Minibinder variants against a Caldivirga Roadblock/LAMTOR2 domain-containing protein

The target was a Roadblock/LAMTOR2 domain-containing protein from Caldivirga.

Target sequence: MVLSVMGINTIDPNSMVKVITEELGINILGVLVFSNNDVVLASELPSDLKSLVTSLVVFVNKVNSISQVKVKSSKAYVYAIKNDELTVIFVTEPHVMEGALHLLNKYVDRLIKVSRELMNRARDIEPVFTVEGDEITEDDVLMLIDYFKSKLSELEVRGG

Starting binder sequence: KKKKKKSTLTVRFYPDGSFSMSGSSPELKPAVRKLKRFFKSNNPSDWKKALKKFSPEEKLLLAIIALLYLYAIAKGDDIELVLVIDDDDDDDD

Structure prediction before any mutation:
């Protein structure tokens, strides 16, 4: 059990952010690990980024062929890596170079291993709700698109 | 296994509502074409008709892209999305 031995005496996602930042010299805003759609680990994040990441995971997990997602904006750089049922997500400051993101890959394996140990030991973590085969439907996609187009209409009026 | 192939779908959104989209492999070309056409249309009935031609996986890719496009527009931000897509390879070994 690596976490209980290595001076990380508790599983604290915010402490993990500090450790990764210090070890790699990369400005980390947050770290999350999902098992399917269930959170195993989550550090603090600005609320709009947390909402984006949580929504992204729901869709990304339903597409088995996606193995990585990178989203770069002026406010953040989101790097998500899927490994079986686990998705590791780093959120960094936007100016982090793509080459520097490769350094985070070394932490991906470590985080996956820790998360699998947590899942096996943490029988009091809410059991994974069984995905019943319900998937995102045409109606869900249309609802998202209607919302998106509504926001575009607001922006067009504002811009005009 | 050495037969696993990866391709990328790259999308960029700009605050003026313009976008660019490309795939790294020929297999992605039809999906990229469908997605580009979908995002250029402002007629909801065109969207419903087009969605019937999308595979379940393409609908999910569309949802991911739409979420990020909405986020970029709402924040007045440009966004670059890269999806790394593993080949749906069979087991030959």
């Amino acid at each position: 059990m690596v976490l209980s031995v290595m001076g990380i005496n508790t599983i604290d996602p915010n402490s993990m952010v500090k450790v990764i930042t210090e070890e790699l010299g990369i400005n980390i805003l947050g770290v999350l690990v999902f098992s399917n759609n269930d959170v195993v680990l989550a550090s603090e994040l600005p609320s709009d980024l947390k909402s984006l990441v949580t929504s992204l995971v729901v869709f990304v997990n339903k597409v088995n062929s996606i193995s990585q997602v990178k989203v770069k904006s002026s406010k953040a750089y989101v790097y998500a890596i899927k490994n079986d049922e686990l998705t590791v997500i780093f959120v960094t400051e936007p100016h982090v170079m793509e080459g520097a993101l490769h350094l985070l890959n070394k932490y991906v394996d470590r985080l996956i291993k820790v998360s699998r140990e947590l899942m096996n030991r943490a029988r009091d973590i809410e059991p994974v709700f069984t995905v019943e085969g319900d998937e995102i439907t045409e109606d869900d996609v249309l609802m998202l698109i209607d919302y998106f187009k509504s926001k575009l209409s607001e922006l067009e009026v504002r811009g005009g | 296994k050495k037969k696993k192939k990866k391709s990328t779908l790259t999308v960029r959104f700009y605050p003026d509502g313009s976008f660019s989209m490309s795939g790294s492999s020929p297999e992605l070309k039809p999906a990229v074409r469908k997605l580009k056409r979908f995002f250029k249309s402002n007629n909801p009935s065109d969207w419903k008709k087009a969605l019937k031609k999308f595979s379940p996986e393409e609908k999910l890719l569309l949802a991911i892209i739409a979420l990020l496009y909405l986020y970029a527009i709402a924040k007045g931000d440009d966004i670059e999305l890269v999806l790394v897509i593993d080949d749906d390879d069979d087991d030959d070994d």

All structures and outcomes described here were computed, and none rests on a binding measurement.

The first variant, E80K+V84L, ranked worse than the starting design. Both positions lay on the binder strand that paired with a target strand, and both kept their backbone hydrogen bonds, 80 to target K72 and 84 to target S67 and Q68. K80 even added a salt bridge to target E98. The contacts did not explain the decline, and the starting design remained the incumbent, the best so far.

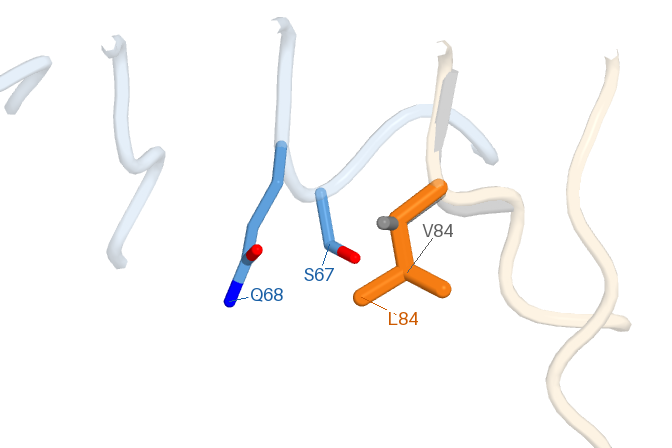
V84L beside target S67 and Q68, with the old side chain in gray, the new one in orange and target residues in blue. Only one of the repeated predictions is pictured each time, with dashes for its possible hydrogen bonds; the discussion ignores those that don't recur across predictions.

D77N was predicted to weaken binding. In the binder loop leading into that strand, D77 had hydrogen-bonded to both the backbone and the side chain of target S74. Asparagine kept only the side-chain bond and packed against target K75, suggesting that a carboxylate, with both oxygens able to accept hydrogen bonds, suited this spot better.

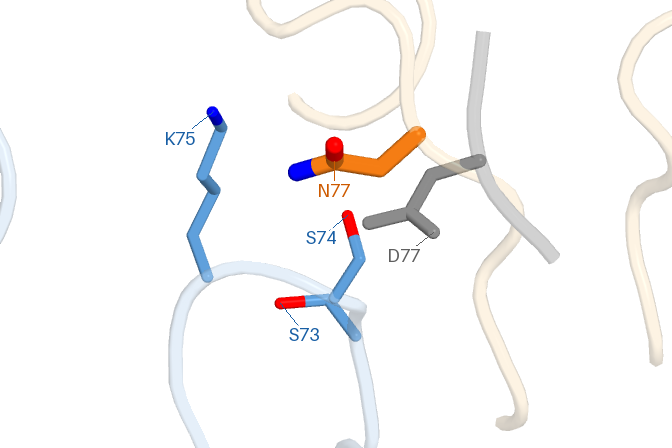
D77N with target S73, S74 and K75.

D77A also ranked below the incumbent. Alanine could form neither side-chain bond and only grazed target S74. As with asparagine, binder L62 and Y69 gained packing on target I145 and L152, which apparently did not make up for the loss.

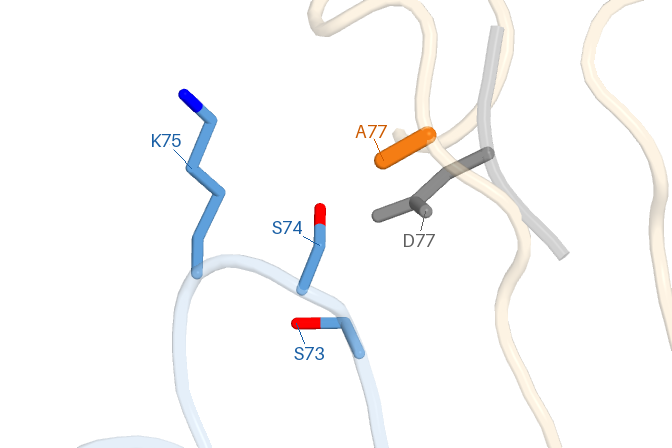
D77A with target S73, S74 and K75.

A63G was predicted to improve binding and became the incumbent. On the binder's third helix, A63 had packed against target F59, whereas glycine only brushed F59 and L144. Binder L62 and A66 gained packing on target I145 and L144, while L70 lost target F148. Glycine usually costs helix stability, but removing the methyl group may have let this helix settle more snugly.

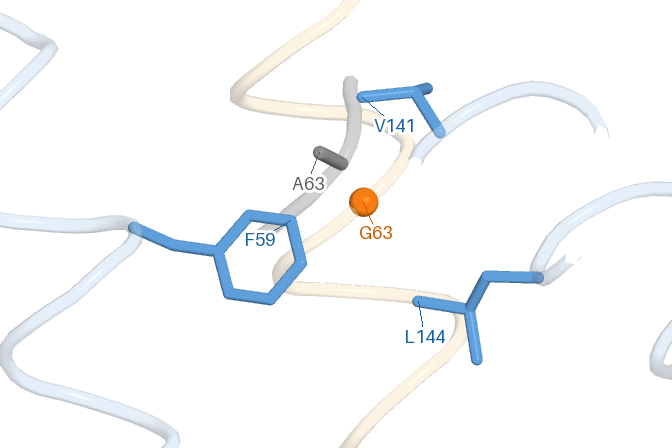
A63G among target F59, V141 and L144.

L70I+Y71F, further along the same helix, was expected to hurt and was set aside. Isoleucine kept leucine's packing on target L144 and Y147 but no longer reached K151. Phenylalanine lay against target L52 as tyrosine had, and binder I64 lost target V60. Either the shorter reach at 70 or the missing hydroxyl at 71 could have been responsible.

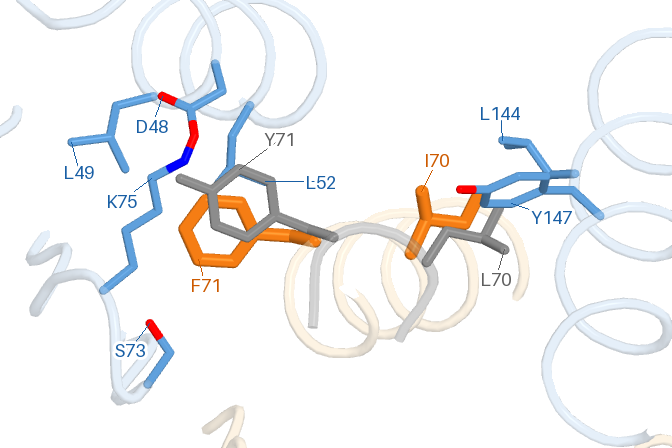
L70I+Y71F with nearby target residues, including D48, L52, L144 and Y147.

L68F+Y69H ranked worse than the incumbent. The larger F68 added target L52 and L56 to the existing contact with V71, while H69 kept target F148 but lost L152. Binder F38 and I64 also lost packing on target K149 and V60. Extra hydrophobic contact at 68 did not carry the pair, though neither replacement was tested alone.

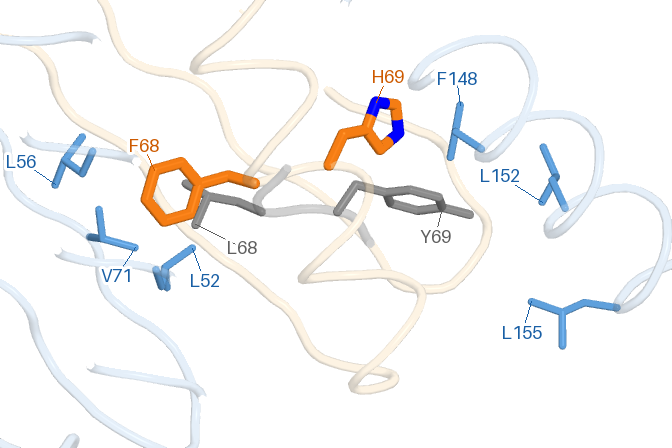
L68F+Y69H with target L52, L56, V71, F148, L152 and L155.

F39K left the ranking about the same, so the incumbent stayed. F39, on the binder's first helix, had packed on target F148 and made a backbone hydrogen bond to K149. Lysine held no lasting target contact, which suggested that the phenyl ring had contributed little overall.

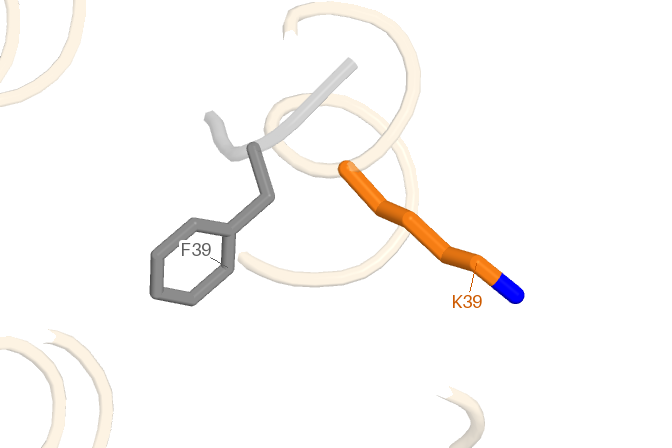
F39K, with the old binder laid onto the new pose and no target residue close enough to be drawn.

F39Y+G63E was predicted to impair binding severely. Y39 packed on target I145, giving up F148 and the bond to K149. E63 pressed against target I136 and L144, while binder F38 lost its hold on target K149 and binder E57 its hydrogen bond to target S65. A bulky, charged group in a hydrophobic spot that had favored glycine was a plausible cause, but the tyrosine could not be excluded.

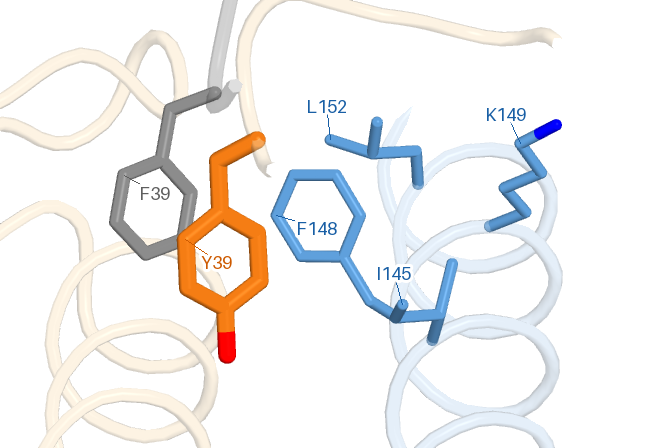
F39Y with target I145, F148, K149 and L152.

Y71L was expected to hurt. Tyrosine had rested on target L52, but leucine found no stable partner. Packing shifted elsewhere too, with binder L61 moving from target I66 to F59 and binder I64 from target V60 to S55. A flat ring at 71 seemed to help seat this helix.

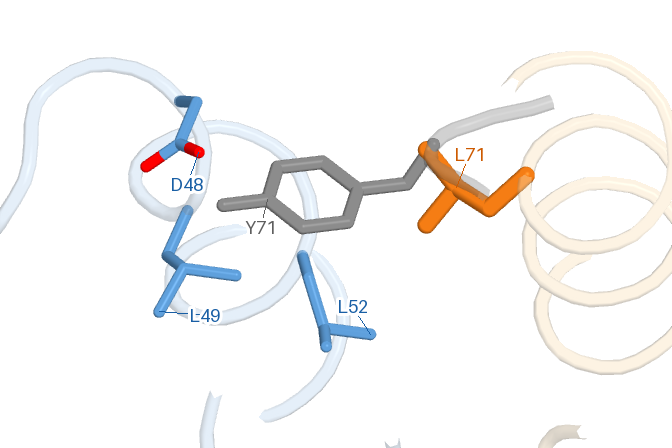
Y71L near target D48, L49 and L52.

F39W+I79L ranked worse. Tryptophan retained the old contacts at 39 and added packing on target K149 and L152. On the binder strand, L79 leaned on target V71 where isoleucine had touched S73, and binder L61 lost target I66. The broader contact at 39 brought no net benefit in this pairing, and both replacements were dropped.

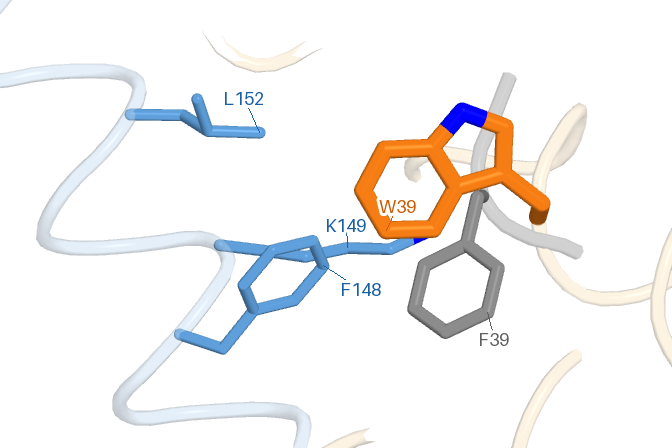
F39W with target F148, K149 and L152.

A66L made essentially no difference to the ranking and was not kept. Leucine, in the third helix, added target I145 to alanine's contacts with L144 and F148, and binder L51 and L62 gained target V141. Binder F38, however, lost its packing and backbone bond with target K149, so gains and losses may have cancelled.

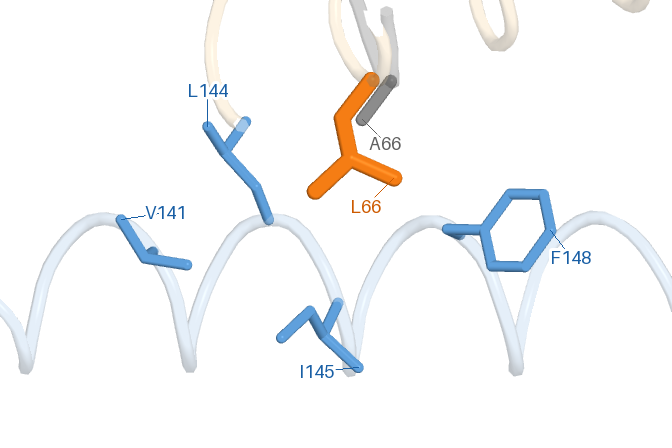
A66L among target V141, L144, I145 and F148.

F39W+I79E ranked far worse, and the complex could not be modelled with confidence, leaving no new contacts to interpret. It differed from F39W+I79L only at 79, so the further drop pointed to glutamate. A charged side chain was probably a poor substitute for the hydrophobic one that had packed on target S73.

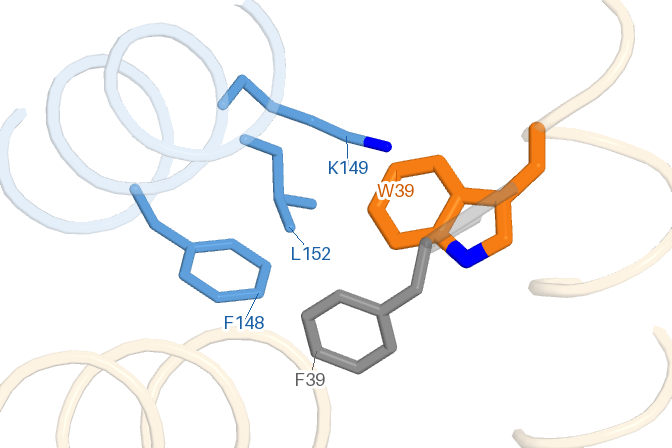
F39W with target F148, K149 and L152, the variant being laid onto the earlier design's pose.

V84P was predicted to weaken binding greatly. Proline still packed on target Q68, but valine's backbone hydrogen bonds to S67 and Q68 disappeared. Proline has no amide hydrogen to donate and fits poorly in a paired strand, which likely explained the loss. Binder F38 and F39 also lost their backbone bonds to target K149.

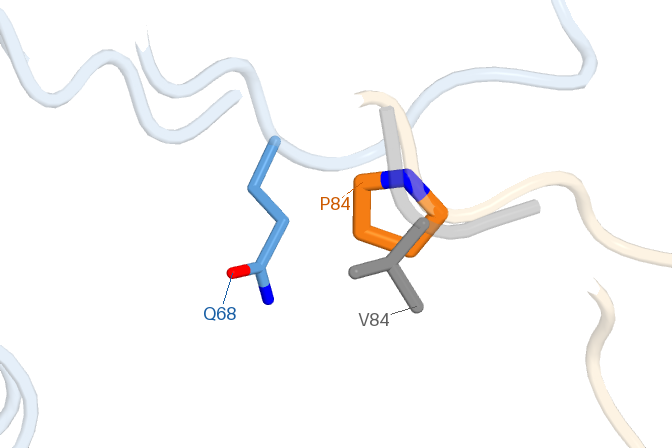
V84P beside target Q68, with the old binder laid onto the new pose.

Y69Q+A74E ranked better and became the incumbent, keeping G63. Glutamine held on to target F148 but gave up tyrosine's contact with L152. Near the end of the third helix, where A74 had made no regular contact, glutamate just reached target Y147. Binder F38 lost target K149, and binder L61 lost target I66. These contacts did not readily explain the gain, and neither replacement could be credited alone.

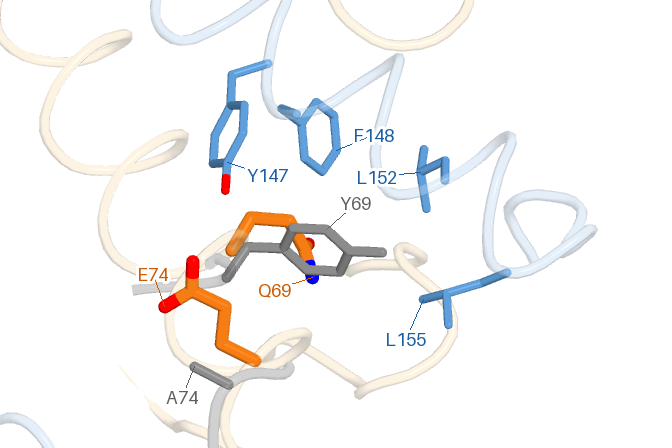
Y69Q+A74E with target Y147, F148, L152 and L155.

F39L was predicted to strengthen binding and was carried forward. Leucine preserved the packing on target F148 and the backbone bond to K149, and neighboring binder F38 regained its own backbone bond to K149. A smaller hydrophobic side chain may have kept the useful contact while letting the first helix sit more comfortably.

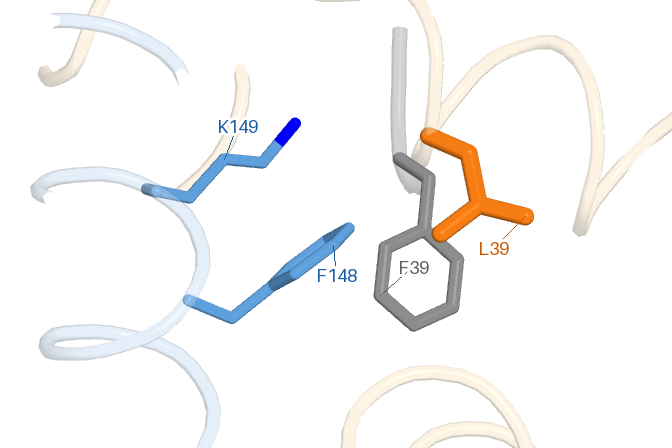
F39L with target F148 and K149.

Y71H ranked about level with the incumbent, which was retained. By then Y71 hydrogen-bonded to target D48 and packed on D48 and L52. Histidine kept only L52, and binder I79 lost target S73. Given the decline with leucine, a ring against L52 appeared to matter more than the bond to D48.

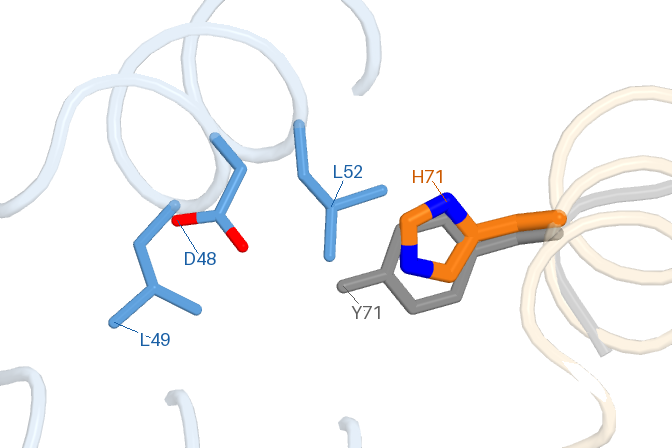
Y71H near target D48, L49 and L52.

The best design overall was F39L+A63G+Y69Q+A74E. It ranked far better than the start and had a confidently predicted interface, in which binder E74 hydrogen-bonded to target Y147.

Final binder sequence: KKKKKKSTLTVRFYPDGSFSMSGSSPELKPAVRKLKRFLKSNNPSDWKKALKKFSPEEKLLLGIIALLQLYAIEKGDDIELVLVIDDDDDDDD

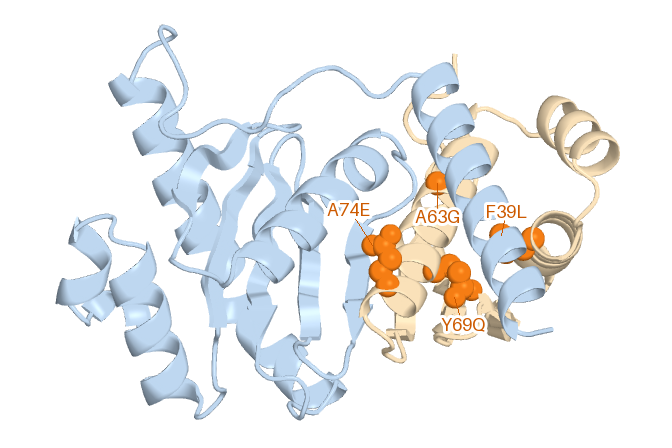
The whole final complex, with the target in pale blue, the binder in pale orange and side chains that differ from the start as orange spheres.

The predictions favored a binder that paired a strand with the target and laid a largely hydrophobic helix against its helices. Binder positions 80, 82, 84 and 86 supplied backbone hydrogen bonds along target S65 to K72, with aspartate preferred at 77 for target S74 and isoleucine retained at 79. On the helix, L60, I64, L67, L68 and L70 carried much of the packing, bordered by salt bridges from binder K59 and K75 to target E138 and D48. The models preferred glycine at 63 near target F59, a tyrosine or histidine ring at 71 against target L52, Q69 together with E74, and leucine at 39 against target F148.

The predictions argued against proline at 84, glutamate at 79, asparagine or alanine at 77, leucine at 71 and, less certainly, glutamate at 63. Larger side chains at 39, 66 and 68 added contacts, but none of the variants carrying them ranked better.